The site in question poses a mixed chemical problem: its strands and loops set greasy side chains among amides, charges and backbone groups, and a binder must cover the former without stranding the latter away from water. The target is a GFA family protein from Gammaproteobacteria, possibly a single domain of it, and the binder is a nanobody. All structures and binding outcomes here come from a predictive model, not from measurement.

Target sequence: MYQGSCLCGQIRYQLIAPIRASHCHCRMCQKQHGAAFATYVSVQLSDFQLLSGEDLLVQFQSSPGIYRGFCHCCGSSLFWRDSSSDEIAAALASFDTPYVPEQIPDIYSQSHALWCPAAQQDRSS

Starting nanobody: EVQLVESGGGLVQPGGSLRLSCTASGMISKYNTMGWYRQAPGNQRELAATINSGGNTFYADSVKGRFTISRDKNTVYLQMNSLKPEDTAVYYCHLYEFTEDGFLVSYWGQGTQVTVSS

Computed backbone of the complex, before any changes:
Amino acid sequence: MYQGSCLCGQIRYQLIAPIRASHCHCRMCQKQHGAAFATYVSVQLSDFQLLSGEDLLVQFQSSPGIYRGFCHCCGSSLFWRDSSSDEIAAALASFDTPYVPEQIPDIYSQSHALWCPAAQQDRSS
Amino acid sequence: EVQLVESGGGLVQPGGSLRLSCTASGMISKYNTMGWYRQAPGNQRELAATINSGGNTFYADSVKGRFTISRDKNTVYLQMNSLKPEDTAVYYCHLYEFTEDGFLVSYWGQGTQVTVSS
Repeated sequence: MYQGSCLCGQIRYQLIAPIRASHCHCRMCQKQHGAAFATYVSVQLSDFQLLSGEDLLVQFQSSPGIYRGFCHCCGSSLFWRDSSSDEIAAALASFDTPYVPEQIPDIYSQSHALWCPAAQQDRSS
Repeated sequence: EVQLVESGGGLVQPGGSLRLSCTASGMISKYNTMGWYRQAPGNQRELAATINSGGNTFYADSVKGRFTISRDKNTVYLQMNSLKPEDTAVYYCHLYEFTEDGFLVSYWGQGTQVTVSS
């Protein structure tokens, strides 16, 4: 069981049974997260549970049937949701419980942020 | 539209027990969570316990081991044992669901008063 929250801590959730994770390099993820990419962990929707703070949750429809949940108070991006799927993707960076997926493939790599090319390289000090 | 009807509140002595129930009426999606929040005078509303349609539960630390949440379809129950004066609050039934369009919506009951005093 894993728990996560927004930066201000008011929105809290829990989830179980992670299915997959990915690093998404698409431009929408870059803009949504203010970051070079976003890391998501997907679970069945029945394995996701919002615990508090739903009155602060904003759900932005970024394209037909796609909702991106974030906190109105602090701005933290928390999840990505496709209405055609029985799954929800939680932002791994919002987890409070330590979790390291066995594999985190990159998706939409052709759109990667040019300022962060070394994220895939092992560098000695 | 979903409506929530609570019952079971009241006055009880410290160490006593109460059982709250809440029934959700209307059409509810298969991905939903029901639970109980509480609000004491002058405080923010806080989570007590939740249970989702898959039977997964969560308890706030302040009630863990004393409260038990359970569910039969669209009716949720909160068994409250070993009640303390600090448990005095209005208890609100809550339901949220993911609609078929994928949007999360939530509903609140009108609340039921629980008072624990000698």

Residues are numbered sequentially along each chain, not by an antibody scheme. Every swap is in the binder, and each candidate is compared with the parent sequence, the best design up to that point.

The first candidate carries Ser106→Gly in CDR3, and its predicted affinity is higher. The serine only grazes target Glu54, whereas the glycine hydrogen-bonds to it through the backbone. Packing against that glutamate also passes from binder His94 to binder Leu104. Removing the side chain may let the main chain approach more closely. This candidate becomes the parent sequence.

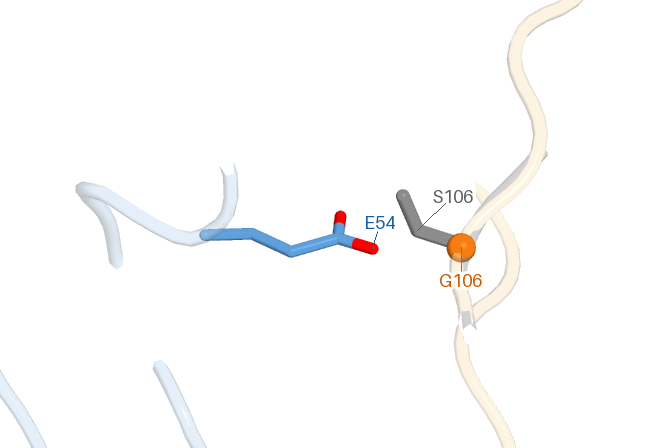
Ser106→Gly beside target Glu54, with the old side chain in gray, the new in orange and target residues in blue. Throughout, dashed lines are the polar contacts of just the one model drawn; a bond that most other predictions lack is treated as absent in the text.

Phe98→Ile, also in CDR3, gives a candidate that is far less likely to bind, by the model. The phenylalanine rests against target Leu45, Phe48, Arg81 and Ile88, but with isoleucine no reliable complex emerges. Both residues are hydrophobic, so the ring's reach and flat shape probably matter.

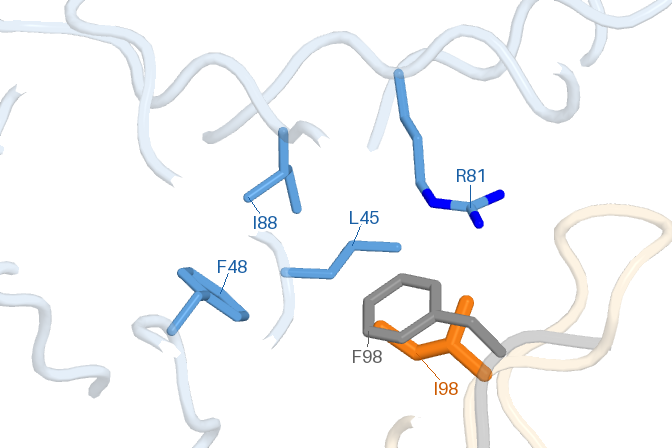
Phe98→Ile with target Leu45, Phe48, Arg81 and Ile88.

Combining Tyr96→Phe with Phe98→Ile is expected to make a much weaker binder. In the parent sequence, CDR3's Tyr96 lies against target Leu50 and hydrogen-bonds to its backbone. The candidate cannot be placed with confidence, but Ile98 alone has that effect, so little is learned about position 96.

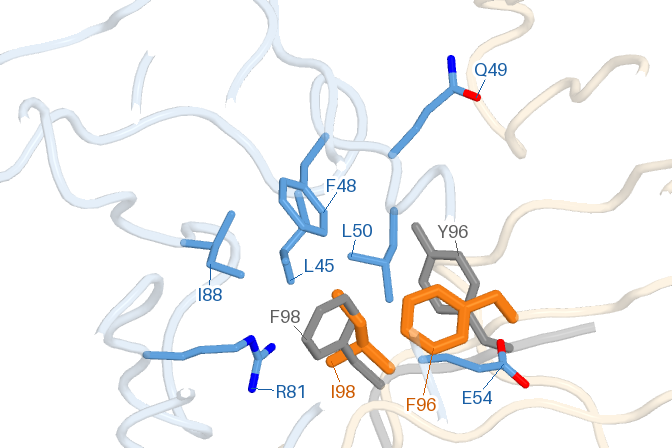
Tyr96→Phe and Phe98→Ile among target Leu45, Phe48, Leu50 and Ile88.

With Phe103→Tyr in CDR3, predicted affinity is essentially unchanged. Either ring sits against target Gln59 and Tyr67, and the added hydroxyl finds no hydrogen-bond partner there. Phenylalanine stays.

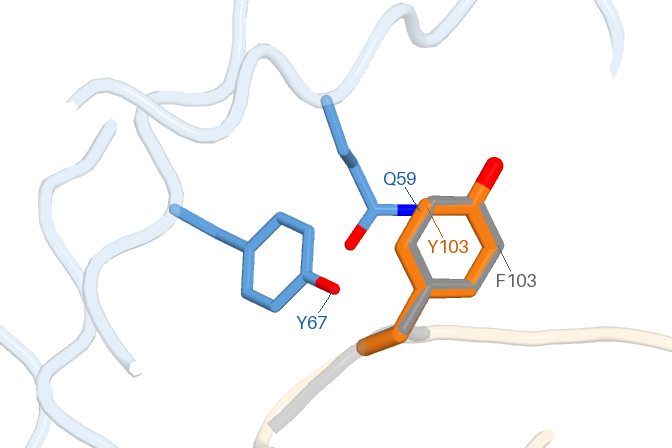
Phe103→Tyr beside target Gln59 and Tyr67.

The Phe98→Lys candidate is expected to be a far weaker binder. The model again finds no dependable placement. A flexible, charged chain is presumably a poor substitute for a ring in a largely nonpolar patch bordered by the target's positive Arg81.

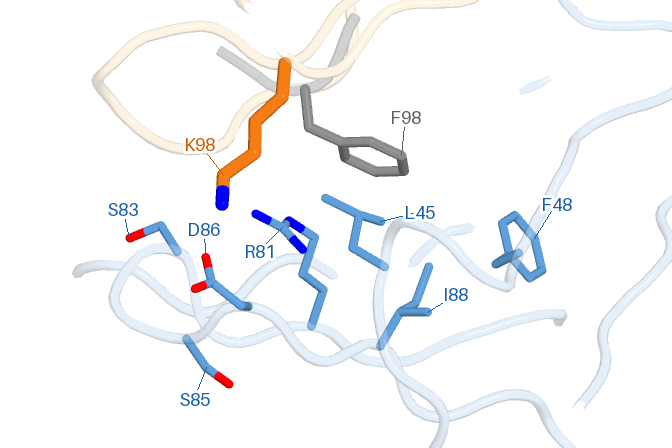
Phe98→Lys with target Leu45, Phe48, Arg81 and Ile88.

Two CDR3 swaps, His94→Asn and Phe103→Ser, together lower predicted affinity sharply. Asparagine loses the histidine's hydrogen bond to target Glu54, and serine scarcely reaches target Gln59 and Tyr67. Binder Tyr96 also loses its bond to the target backbone. Both replacements may be too short, although their effects cannot be separated.

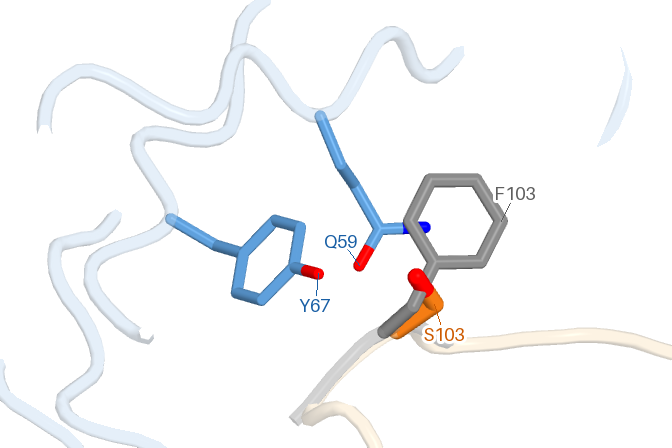
Phe103→Ser beside target Gln59 and Tyr67.

Asn56→Ile in CDR2 leaves the candidate about as likely to bind, by the model. It trades a hydrogen bond to the backbone of target Ser46 for packing on target Ile16, while its own backbone still bonds to target Gln49. The polar loss and nonpolar gain appear to balance, and asparagine is kept.

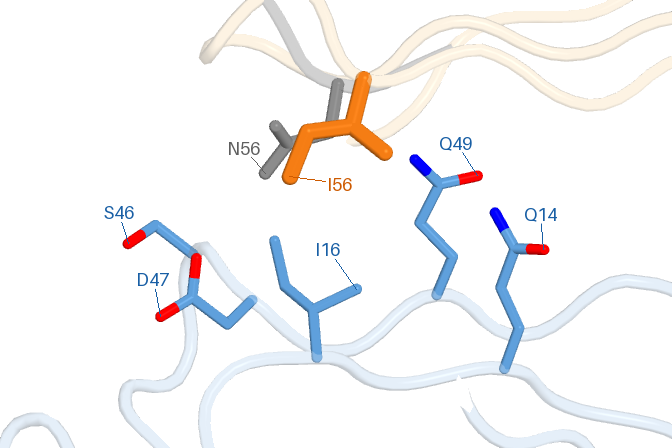
Asn56→Ile near target Ile16, Ser46 and Gln49.

For Tyr31→Ile in CDR1, predicted affinity is much lower. Isoleucine still touches target Leu45 and Ser46, but gives up the tyrosine's packing and hydrogen bond with target Asp86. Binder Asn56 loses its bond to target Ser46 as well. Tyrosine seems suited here because it offers both a ring for the leucine and a hydroxyl for the carboxylate.

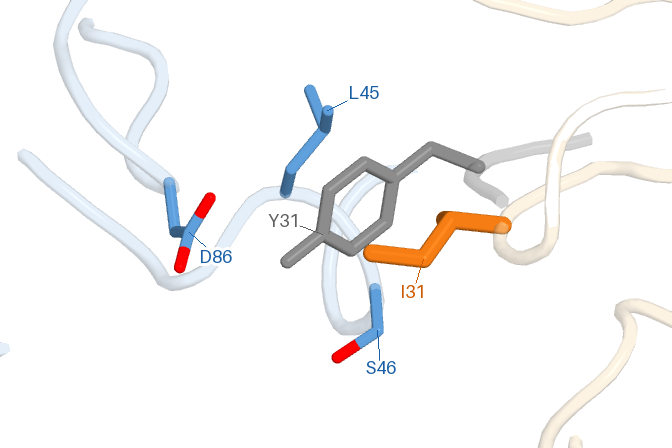
Tyr31→Ile with target Leu45, Ser46 and Asp86.

The candidate with Phe103→Arg is expected to be a stronger binder. Where phenylalanine contacts target Gln59 and Tyr67, arginine in this complex packs only on the tyrosine. A positive guanidinium group can interact favorably with an aromatic ring, which may explain the gain. Arg103 joins Gly106 in the parent sequence.

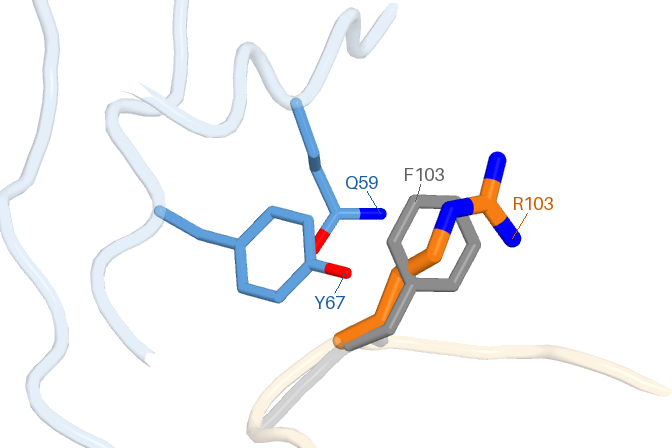
Phe103→Arg beside target Gln59 and Tyr67.

Glu100→Thr and Gly102→Ala, both in CDR3, yield a candidate much less likely to bind, by the model. Position 100 merely brushes target Ser83 either way. Alanine adds packing on target Arg81 and Ser83, but binder Asp101 loses its hydrogen bond to target Tyr67. The loop may need glycine's flexibility, though the lost charge could also be responsible.

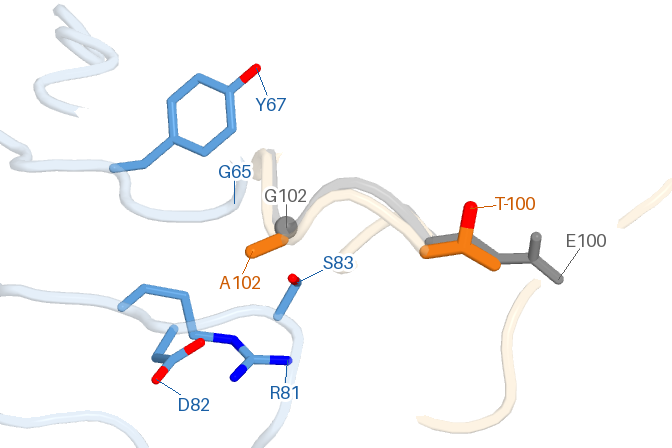
Glu100→Thr and Gly102→Ala near target Tyr67, Arg81 and Ser83.

When Thr57→Ile in CDR2 accompanies Leu104→Lys in CDR3, predicted affinity falls steeply. No trustworthy complex is obtained. The threonine has little contact to lose, while the leucine nestles against target Leu50, Glu54 and Leu57 and bonds through its backbone to target Gln59. A charge beside two leucines is the likelier cause, but neither swap is tested alone.

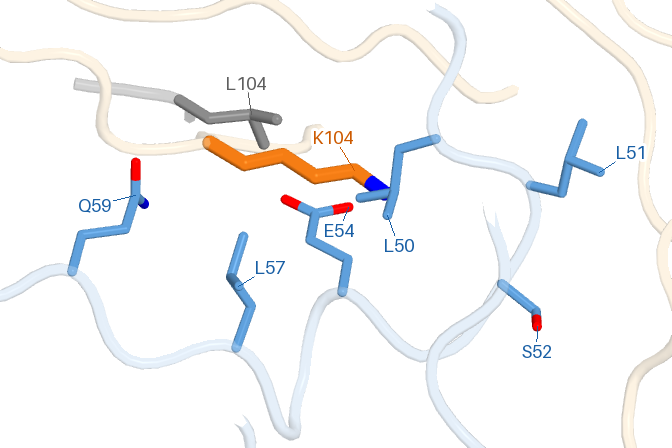
Leu104→Lys, laid onto the earlier design's pose, near target Leu50, Glu54, Leu57 and Gln59.

Leu104→Tyr is expected to produce a much weaker binder. Tyrosine keeps all the leucine's contacts and adds a hydrogen bond to target Glu54, so the contacts do not explain the result. Perhaps a compact aliphatic side chain fits this spot with less strain.

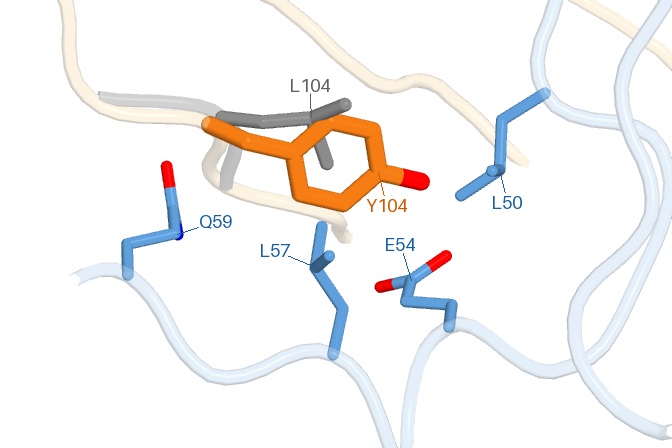
Leu104→Tyr with target Leu50, Glu54, Leu57 and Gln59.

With Arg103→Glu, the candidate is less likely to bind, by the model. Glutamate abandons target Tyr67 and hardly meets target Gln59. Other contacts rearrange, and binder Phe98 slips off target Ile88. Taken together, the variants at 103 suggest that the target's tyrosine prefers a cation, accepts a ring and is poorly served by an anion.

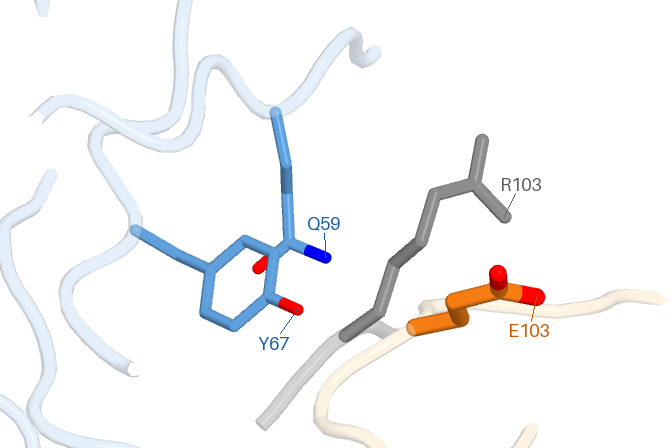
Arg103→Glu beside target Gln59 and Tyr67.

Pairing Thr33→Phe in CDR1 with Asn56→His in CDR2 gives lower predicted affinity. Threonine only skims target Gln49, whereas phenylalanine presses on it and on target Phe48. Histidine reaches target Ile16 but loses the asparagine's bonds to target Ser46 and Gln49. Several CDR3 contacts also disappear, suggesting that the added bulk shifts the binder, though either swap could be the cause.

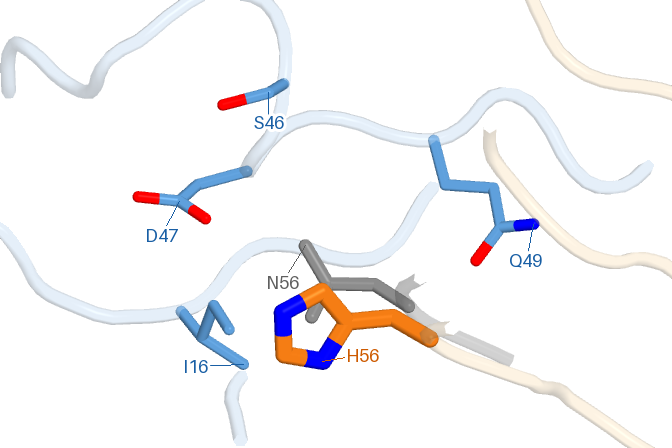
Asn56→His near target Ile16, Ser46 and Gln49.

The candidate bearing Phe58→Ile in CDR2 and Glu97→Gln in CDR3 is more likely to bind, by the model. Isoleucine keeps the ring's contacts with target Gln14 and Leu51 and adds target Gln49, while the binder's framework Tyr37 gains packing on that same leucine. Position 97 makes no lasting contact in either form. A closer fit at 58 is plausible, but removing a negative charge may help too. Both swaps enter the parent sequence.

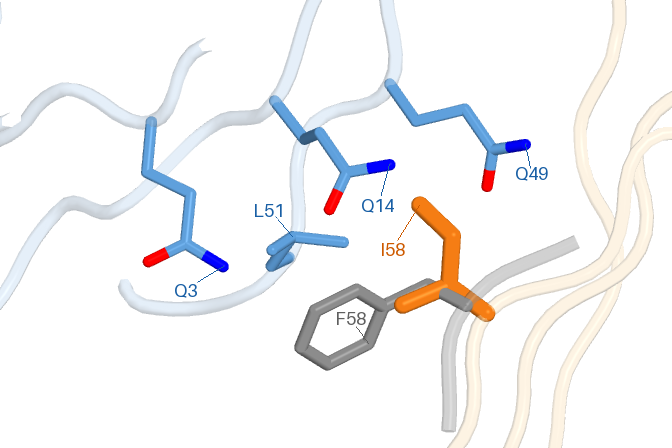
Phe58→Ile with target Gln14, Gln49 and Leu51.

Tyr96→Phe on its own is expected to give a weaker binder. The ring still lies on target Leu50 and now touches target Gln49, but without a hydroxyl it cannot bond to the leucine's backbone. Binder Asn56 also loses both its hydrogen bonds, so the hydroxyl may help align the wider interface.

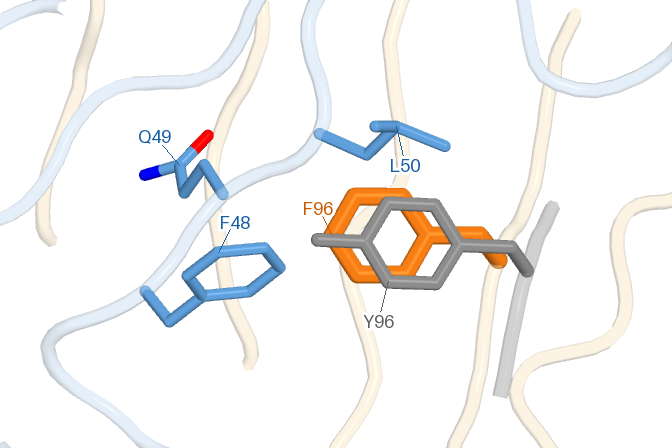
Tyr96→Phe with target Phe48, Gln49 and Leu50.

With Thr33→Tyr, predicted affinity is far lower. Unlike threonine, tyrosine packs on target Phe48 and Gln49 and hydrogen-bonds to the backbone of target Leu45 and Phe48. Yet binder Asn56 loses its bond to target Ser46, Phe98 its packing on target Arg81, and Asp101 its bond to target Tyr67. The last two losses also occur in the Phe33 candidate, suggesting that a large ring here gains local contacts at the expense of the overall fit.

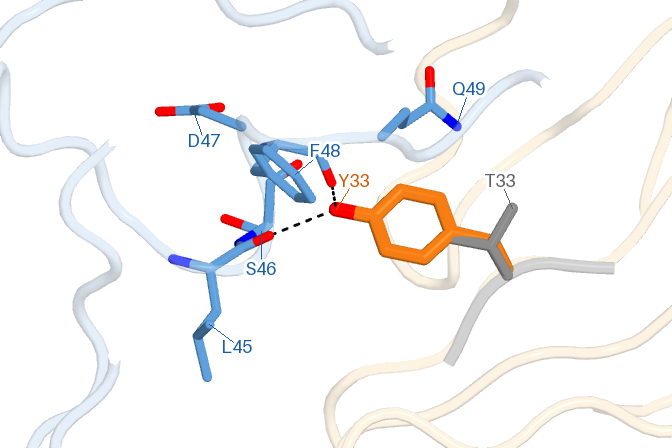
Thr33→Tyr with target Leu45, Ser46, Phe48 and Gln49.

The best design overall carries Phe58→Ile, Glu97→Gln, Phe103→Arg and Ser106→Gly. Its interface is modelled with confidence, and it is expected to be a much stronger binder than the starting nanobody.

Final nanobody: EVQLVESGGGLVQPGGSLRLSCTASGMISKYNTMGWYRQAPGNQRELAATINSGGNTIYADSVKGRFTISRDKNTVYLQMNSLKPEDTAVYYCHLYQFTEDGRLVGYWGQGTQVTVSS

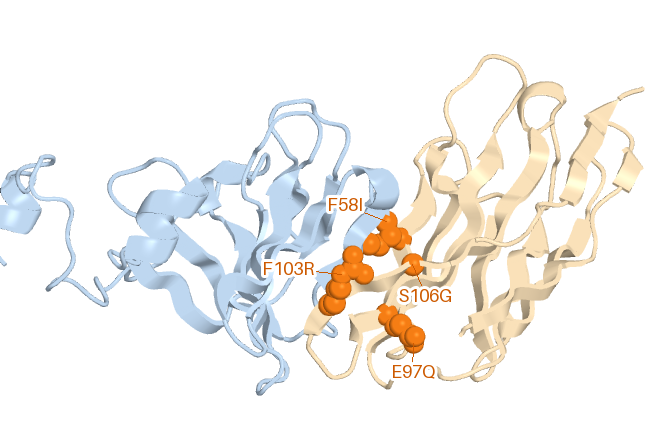
The final complex, with the target in pale blue, the binder in pale orange and side chains that differ from the start as orange spheres.

Against this target, the predictions favor a binder anchored by Phe98 on the target's Leu45, Phe48 and Ile88, and by Leu104 on its Leu50 and Leu57. They favor tyrosines at binder positions 31 and 96, whose hydroxyls reach target Asp86 and the backbone of target Leu50. Arginine is preferred at 103, beside target Tyr67, and glycine at 106, which joins binder His94 in bonding to target Glu54. Ile58 and Gln97 are supported only as a pair, and position 56 tolerates asparagine or isoleucine.

The predictions disfavor isoleucine or lysine at 98, a negative charge at 103, large rings at 33 and 104, and loss of either tyrosine's hydrogen bond. Added contacts alone are a poor guide: the favored side chains are those that suit their own patch while leaving the rest of the interface in place.